An arginine stood out on the binding site in the Cryptic POLO box 1 domain of Drosophila melanogaster PLK4, offering a positive charge and a long side chain to rest against amid acidic residues and nonpolar surface. Its partner was a nanobody of 120 residues.

Target sequence: EDRISVPPLNTKRLLPTRYKTKNAIMSILRNGEVVLEFLKFRPTYNEDRINDICRISDDGQRIIIYQPDPGRGLPVREQPPDLQIPSGDCVYNYDNLPSKHWKKYIYGARFVGLVKSK

Starting nanobody: DVQLVESGGGLVQAGGSLRLSCAASGFTSRDNIEYWGRQAPGKGREWVSFIIWKDGQIAYASSVKGRFTISRDNAKNTLYLQMNNLKPEDTALYYCAKIDIFRGGVKRSWGQGTQVTVSS

Here is the predicted structure of the unmutated complex.
Amino acid sequence: EDRISVPPLNTKRLLPTRYKTKNAIMSILRNGEVVLEFLKFRPTYNEDRINDICRISDDGQRIIIYQPDPGRGLPVREQPPDLQIPSGDCVYNYDNLPSKHWKKYIYGARFVGLVKSK
Amino acid sequence: DVQLVESGGGLVQAGGSLRLSCAASGFTSRDNIEYWGRQAPGKGREWVSFIIWKDGQIAYASSVKGRFTISRDNAKNTLYLQMNNLKPEDTALYYCAKIDIFRGGVKRSWGQGTQVTVSS
């Protein structure tokens, strides 16, 4: 019976932005998509690397979640990595997003809410 | 009720070109992704390229970028993959897929695939 605790996010009229936190980098792209880059410290590289990516459409309905380079992660750059869809199983709709991914979506929704509050 | 039929595969020499087609019929959502994947003998499946209908985003796997071009013909409801400068490592079963995103769900559809073989 559990459902995700936030409504679909919406980036209508928001300008592109990029915001770093300790554990994630959050972006709104020119096309209105939200990109969340979840970081994990990798001792082999002695740096934080992008471990998971969650990409959410501007209307909050299409969600693509994947690991861009399992085992190693990707280095952080000034822009999010290019979009990938490693398999069709990485693609979800808001209504059917598995509960294991709810925290990722909520993180994005809260980010968008903070951007709107400015 | 979504049917995807690939064609255009075959045997070609290294450096050659092929154009794959994927004819689609049945349901199509406004927000959908059309996708080419491939599977080489003894290897797992990998994505090659996709188009997201809603906003026109196109992407390519790094191994094919600059050599392959994805496109579609809306009137014919057909997805294409133009493959240039083919290499033996491009040998694989190429399949198209369609991911329809709608309120209440996601529908994933696949074709049977078309074989591409690149000789050295």
């Amino acid at each position: 019976e559990d459902r995700i605790s936030v409504p679909p996010l919406n980036t209508k009229r928001l300008l592109p932005t990029r915001y770093k936190t300790k554990n994630a980098i959050m972006s709104i792209l020119r096309n209105g998509e939200v990109v969340l880059e979840f970081l994990k410290f990798r001792p082999t590289y002695n740096e934080d690397r992008i471990n998971d990516i969650c990409r959410i459409s501007d209307d909050g309905q299409r969600i693509i979640i994947y690991q861009p380079d399992p085992g190693r992660g990707l280095p952080v750059r000034e822009q999010p990595p290019d979009l990938q869809i490693p398999s069709g199983d990485c693609v979800y709709n808001y209504d059917n997003l598995p509960s294991k991914h709810w925290k990722k979506y909520i993180y994005g929704a809260r980010f968008v809410g903070l951007v709107k509050s400015k | 009720d979504v049917q995807l039929v690939e064609s255009g595969g075959g045997l070609v020499q290294a450096g050659g070109s092929l154009r794959l087609s994927c004819a689609a019929s049945g349901f199509t959502s406004r927000d959908n992704i059309e996708y080419w994947g491939r599977q080489a003998p003894g290897k797992g499946r990998e994505w090659v390229s996709f188009i997201i209908w809603k906003d026109g985003q196109i992407a390519y796997a790094s191994s094919v970028k600059g050599r392959f071009t994805i496109s579609r013909d809306n009137a014919k409801n057909t997805l294409y993959l133009q493959m240039n400068n083919l290499k033996p490592e491009d040998t694989a079963l190429y399949y198209c897929a369609k991911i329809d995103i709608f309120r209440g769900g996601v529908k994933r559809s696949w074709g049977q695939g078309t074989q591409v073989t690149v000789s050295s």

All structures and outcomes here were predicted, with no affinity measurements behind them. Numbering runs sequentially along each chain, not by an antibody scheme. Substitutions always belong to the binder, and the partners they touch to the target.

At the start, that arginine, target Arg62, formed a salt bridge with Asp31 in the binder's CDR1. Binder Ile33, Tyr35, Trp47 and Phe50 covered the target loop from Leu83 to Pro86. CDR2 faced a charged patch including target Glu33, Arg55 and Asp59, while CDR3 followed the target strand from Val91 to Asn93.

## Mutant 1

Asp31Asn + Gln57Glu changed the partner of target Arg62 and a CDR2 glutamine that hydrogen-bonded to target Glu33 and Arg55. The mutant was far less likely to bind, by the model, and the starting design remained the running best.

Binder Asn31 only grazed Arg62, while Glu57 formed a salt bridge with Arg55 but lay near the like-charged Glu33. Losing the charge pair with Arg62 was a plausible cause, although the substitutions were not tested separately.

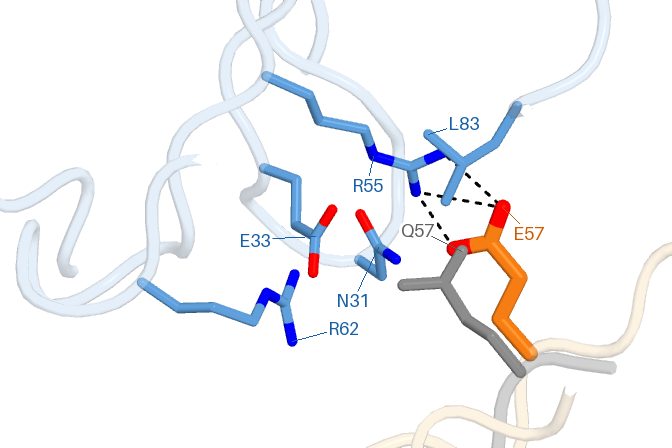
Gln57Glu is shown near target Glu33 and Arg55, with the old side chain gray, the new one orange and target residues blue. The close-ups each come from a single predicted structure, whose polar contacts are dashed; the text counts only contacts that most of the models share.

## Mutant 2

Ile101Val shortened a CDR3 side chain that rested against target Arg62, Val91 and Asn93. It was predicted to be slightly beneficial and became the running best.

Valine still met Arg62 and Asn93 but no longer reached Val91. The smaller group may have fitted more easily, though the contacts did not explain the gain.

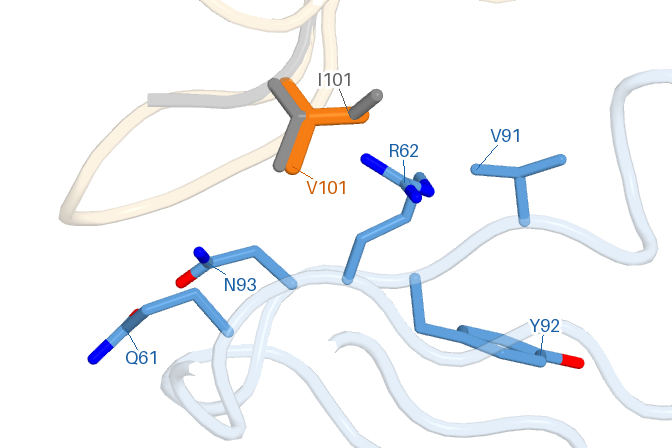
Ile101Val is shown with target Arg62, Val91 and Asn93.

## Mutant 3

In CDR2, Trp53Gln + Lys54Arg replaced a tryptophan with no lasting target contact and a lysine salt-bridged to target Asp59. The pair was predicted to boost binding slightly and was carried forward.

Gln53 also stayed clear of the target. Arg54 paired with Asp58 as well as Asp59, while approaching the positive Arg62. Wider engagement of the aspartates might have helped, but so might removal of the tryptophan.

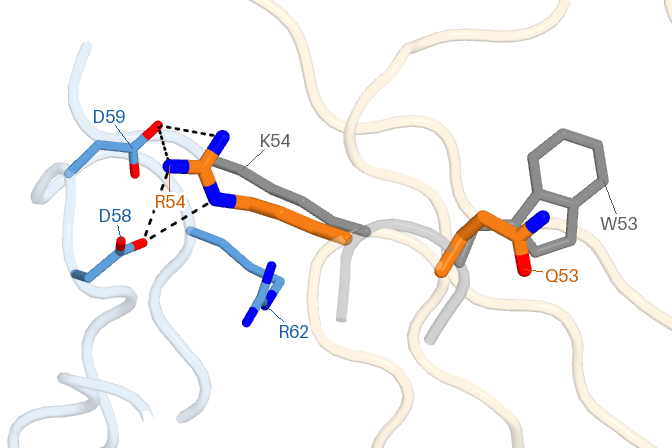
Trp53Gln + Lys54Arg is shown with target Asp58, Asp59 and Arg62.

## Mutant 4

Asp55Ile + Gly104Ser altered a CDR2 aspartate, then salt-bridged to target Arg62 but close to Glu33, and a CDR3 glycine whose backbone bonded to target Asn93 and Asp95. Predicted to be advantageous, this mutant became the running best.

Ile55 lay against Glu33, and the Ser104 backbone bonded to Asn96. Binder Arg103 gained a backbone bond to Asn93, while binder Gln57 and Lys65 lost their links to Glu33 and Asp82, respectively. Relief of repulsion near Glu33 was a reasonable explanation, though the serine may have contributed.

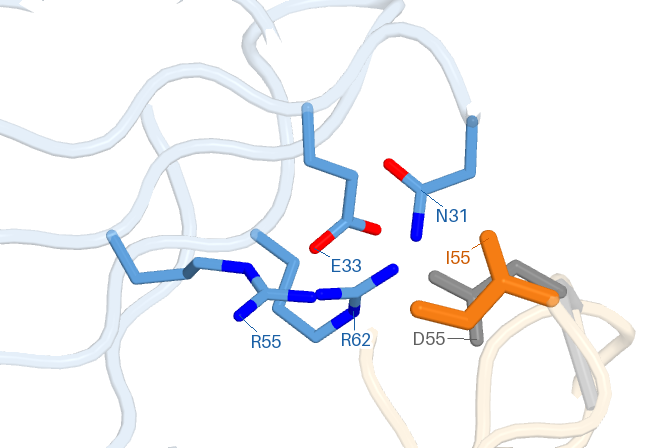
Asp55Ile is shown with target Asn31, Glu33, Arg55 and Arg62.

## Mutant 5

Arg54Lys + Gln57Tyr replaced the arginine paired with target Asp58 and Asp59 and the glutamine bonded to target Arg55. The combination was predicted to be neutral and was not kept.

Lys54 preserved the salt bridges. Tyr57 leaned on target Leu83 and bonded to its backbone, but binder Tyr35 lost its hold on Ile85 and Pro86. Gains and losses may have cancelled.

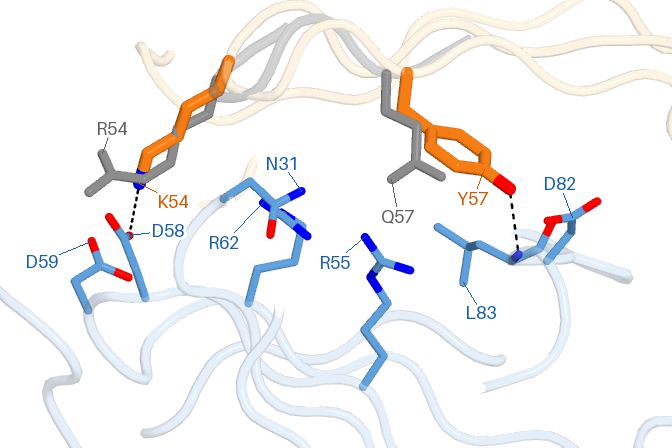
Arg54Lys + Gln57Tyr is shown with target Arg55, Asp58, Asp59 and Leu83.

## Mutant 6

Arg54Lys alone exchanged the arginine that joined target Asp58 and Asp59 beside Arg62. By the model, binding was about as likely as before, and the running best stood.

Lysine held the aspartates without crowding the charge of Arg62, while binder Tyr35 moved from Ile85 and Pro86 to the Gly88 backbone. Either positive side chain appeared to serve.

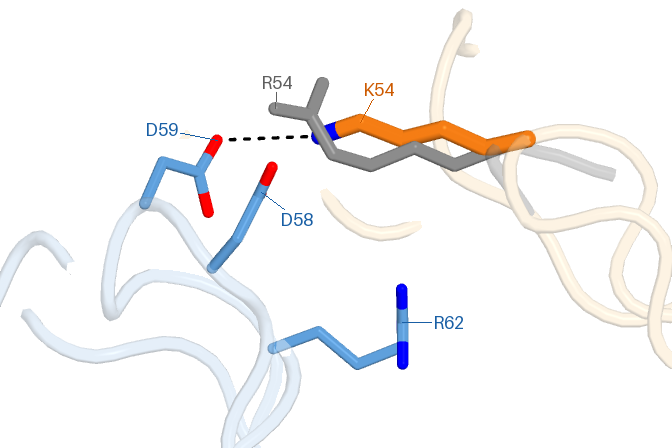
Arg54Lys is shown with target Asp58, Asp59 and Arg62.

## Mutant 7

Arg54His + Gly105His changed the same salt-bridging arginine and a CDR3 glycine that only brushed target Asn93 and Asn96. The pair was predicted to diminish binding and was dropped.

His54 made only glancing contact with Asp58 and Arg62, and His105 remained as peripheral as the glycine. Histidine is shorter than arginine and mostly uncharged at neutral pH, so the lost salt bridges were the likelier cause.

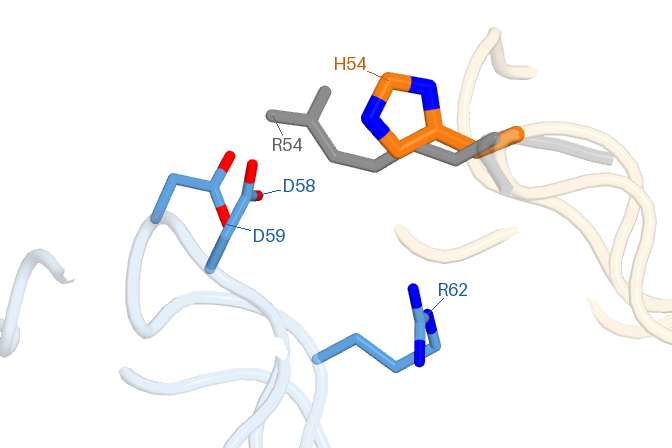
Arg54His is shown with target Asp58, Asp59 and Arg62.

## Mutant 8

Arg54Lys + Gln57Glu again replaced the partner of target Asp58 and Asp59, along with the glutamine bonded to target Arg55. This mutant was slightly more likely to bind, by the model, and became the running best.

Lys54 kept the aspartates, Glu57 formed a salt bridge with Arg55 despite the nearby Glu33, and binder Lys65 regained Asp82. Because Arg54Lys alone had been neutral, the glutamate probably supplied the gain. That also pointed to Asp31Asn as the liability in mutant 1.

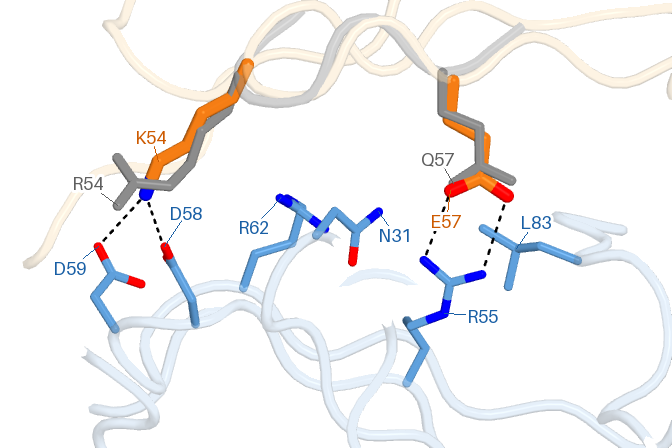
Arg54Lys + Gln57Glu is shown with target Arg55, Asp58 and Asp59.

## Mutant 9

Lys54Arg + Ile55Asp changed the lysine bridging target Asp58 and Asp59 and the isoleucine resting on target Glu33. It was predicted to be deleterious and was set aside.

Arg54 retained the salt bridges. Asp55 hydrogen-bonded to target Asn31 but brought negative charge back beside Glu33. Since lysine and arginine had seemed interchangeable, this repulsion was the more probable cost.

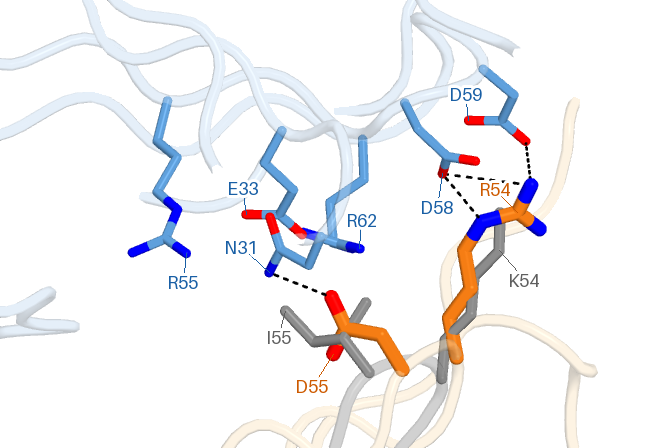
Lys54Arg + Ile55Asp is shown with target Asn31, Glu33, Asp58 and Asp59.

## Mutant 10

Asp31Asn + Val106Leu neutralized the aspartate paired with target Arg62 and enlarged a CDR3 valine lying on target Tyr92 and Asn93. The change was predicted to be severely damaging, and the running best was retained.

The nanobody could not be placed reliably, so its new contacts were uncertain. Both mutants carrying Asp31Asn had fared very poorly, suggesting that the charge opposite Arg62 anchored the interface, although harm from the leucine could not be excluded.

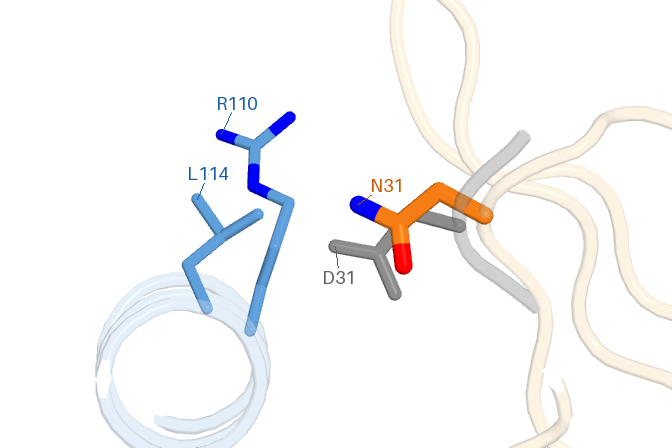
Asp31Asn is shown with target Arg110 and Leu114, the earlier binder superimposed on this mutant's pose.

## Mutant 11

Ile55Glu + Ser104Gly replaced the isoleucine against target Glu33 and a serine that by then only skimmed target Asn93 and Asn96. The pair was predicted to diminish binding greatly and was discarded.

Glu55 reached Arg62 for a salt bridge but sat near the acidic Glu33 and Asp58, and the Gly104 backbone bonded to Asp95. Binder Tyr35 and Trp47 lost their packing against Ile85. As with aspartate, repulsion at binder position 55 seemed to outweigh new polar contacts, though the glycine's share was unknown.

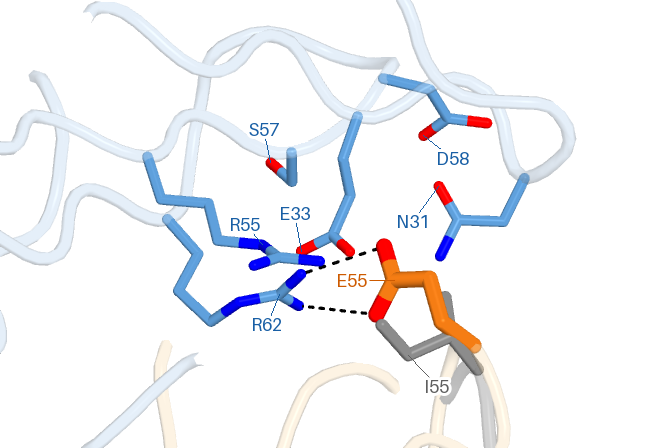
Ile55Glu is shown with target Asn31, Glu33, Asp58 and Arg62.

## Mutant 12

Glu57Gln + Val101Ile restored the starting residues where glutamate paired with target Arg55 and valine touched target Arg62 and Asn93. It was predicted to be neutral and was not adopted.

Gln57 hydrogen-bonded to Arg55 and met Leu83, while Ile101 reached Val91 again. Similar contacts probably stood in for the old ones, consistent with how slight the earlier gains at these positions had been.

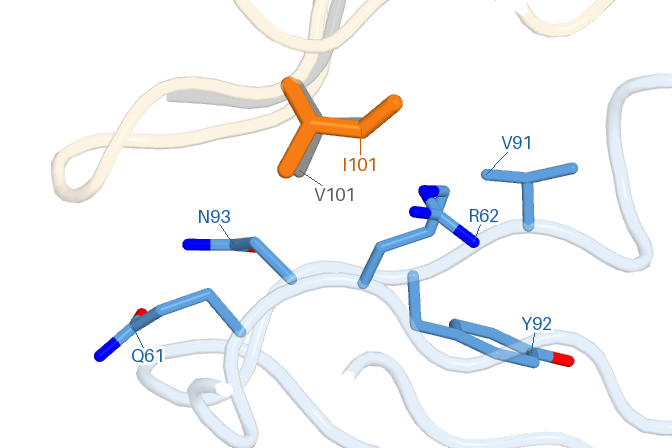
Val101Ile is shown with target Arg62, Val91 and Asn93.

## Mutant 13

Arg103Leu + Arg108Asn removed two CDR3 arginines. The first bonded through its backbone to target Asn93; the second bonded to the backbone of target Gly88 and Val91 and paired with Asp89. The mutant was less likely to bind, by the model, and was not kept.

Leu103 preserved the backbone bond and touched Gln61, whereas Asn108 merely rested on Gly88. Binder Tyr35 and Trp47 also lost contacts along Ile85 and Pro86. These losses may have added up, but neither substitution could be singled out.

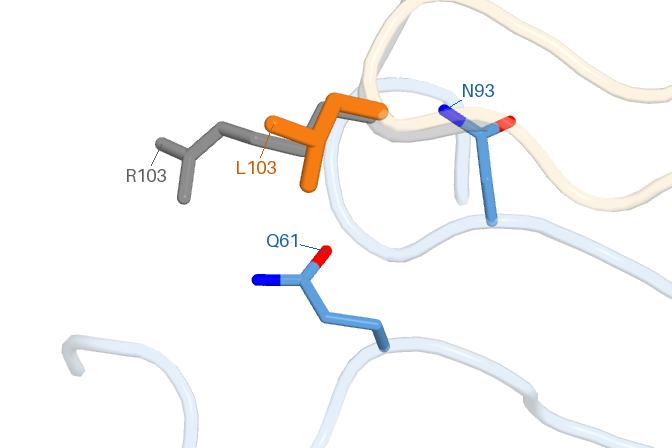
Arg103Leu is shown with target Gln61 and Asn93.

## Mutant 14

Arg108His changed only the arginine engaging target Gly88, Asp89 and Val91. It was predicted to be tolerated, without displacing the running best.

His108 lay on Gly88 with none of the arginine's polar bonds, and binder Tyr35 again lost contacts. Those interactions therefore seemed dispensable, and the cost in mutant 13 more likely involved Leu103, asparagine in particular, or the combination.

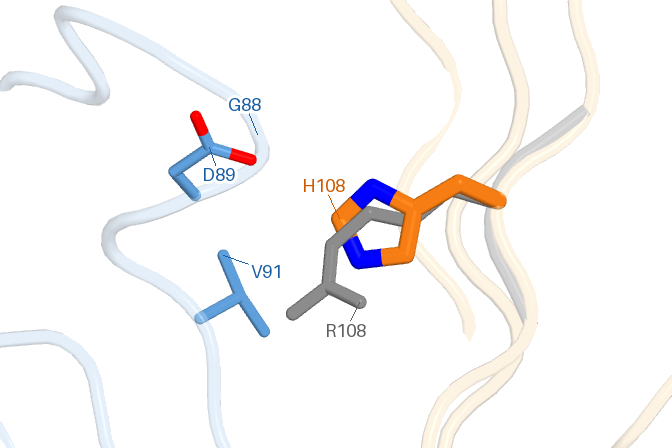
Arg108His is shown with target Gly88, Asp89 and Val91.

## Mutant 15

Gly105His + Arg108Tyr replaced the glycine at the fringe of target Asn93 and Asn96 and the arginine held by target Gly88, Asp89 and Val91. Predicted binding was essentially unchanged, and the running best stayed.

Both new rings touched the target only lightly. Binder Tyr35 and Arg45 gained hydrogen bonds to Ser87, perhaps offsetting losses at Pro86 and Asn93. Tolerance of His105 supported Arg54His as the cause in mutant 7.

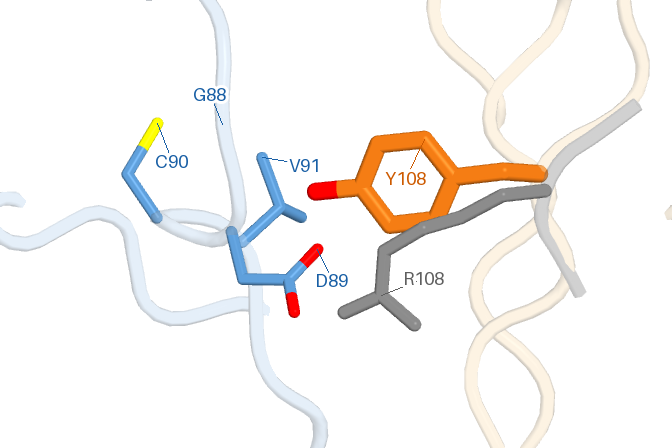
Arg108Tyr is shown with target Gly88, Asp89, Cys90 and Val91.

## Mutant 16

Ile55Lys + Ile99Trp exchanged isoleucines that lay against target Glu33 and Val91, respectively. The pair was predicted to be neutral and was not carried forward.

Lys55 still touched Glu33, bonded to the backbone of target Asn31 and paired with Asp58. In CDR3, Trp99 spread over Ile85, Ser87, Gly88 and Val91. The added contacts may have been offset as binder Tyr35 lost its packing against Ile85 and binder Arg108 its bridge to Asp89.

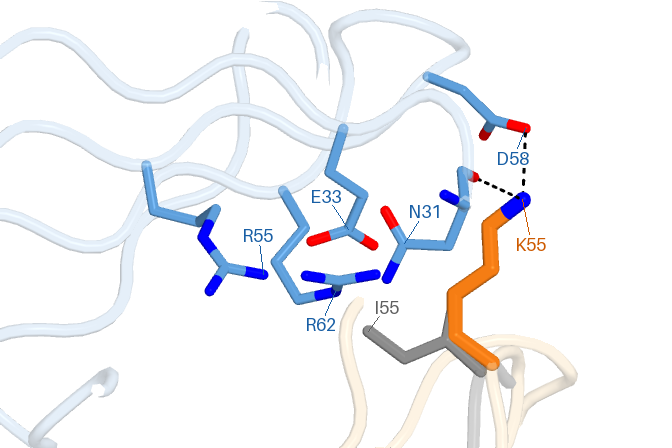
Ile55Lys is shown with target Asn31, Glu33 and Asp58.

## What the predictions favored

The best design overall was mutant 8, far more likely to bind than the start, by the model, and with a confidently predicted interface. Relative to the start, it carried Trp53Gln + Asp55Ile + Gln57Glu + Ile101Val + Gly104Ser.

Final nanobody: DVQLVESGGGLVQAGGSLRLSCAASGFTSRDNIEYWGRQAPGKGREWVSFIIQKIGEIAYASSVKGRFTISRDNAKNTLYLQMNNLKPEDTALYYCAKIDVFRSGVKRSWGQGTQVTVSS

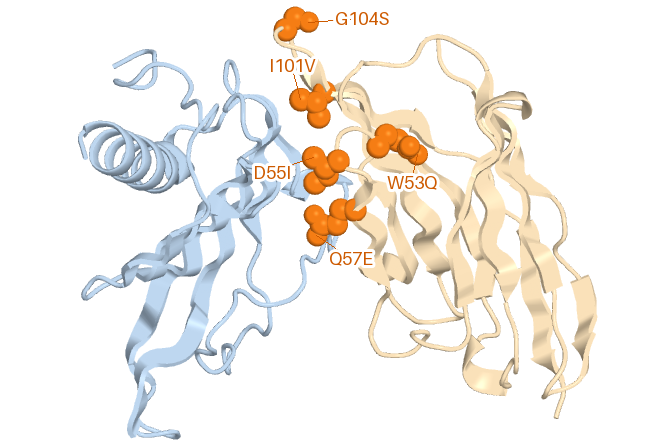
The final complex is shown with the target pale blue, the binder pale orange and side chains differing from the start as orange spheres.

Above all, the predictions favored matching the target's local charges, though most evidence came from paired substitutions. The binder did best with aspartate at position 31, facing target Arg62, and lysine or arginine at 54, facing target Asp58 and Asp59. Binder position 55, beside target Glu33, suited isoleucine and tolerated lysine. Glutamate at 57, opposite target Arg55, and valine at 101 offered at most a slight edge.

Binder Ile33, Tyr35, Trp47 and Phe50 supplied nonpolar and aromatic cover around target Ile85, but were never varied. In CDR3, Ile99, Val101 and Val106 lined the target strand, and the backbone at 102 and 103 bonded to target Asn93. Binder position 108 accepted arginine, histidine or tyrosine, and extra bulk at 99 or 105 brought no evident benefit.

The predictions argued against neutralizing binder position 31 or 54, placing an acid at 55, or combining leucine at 103 with asparagine at 108.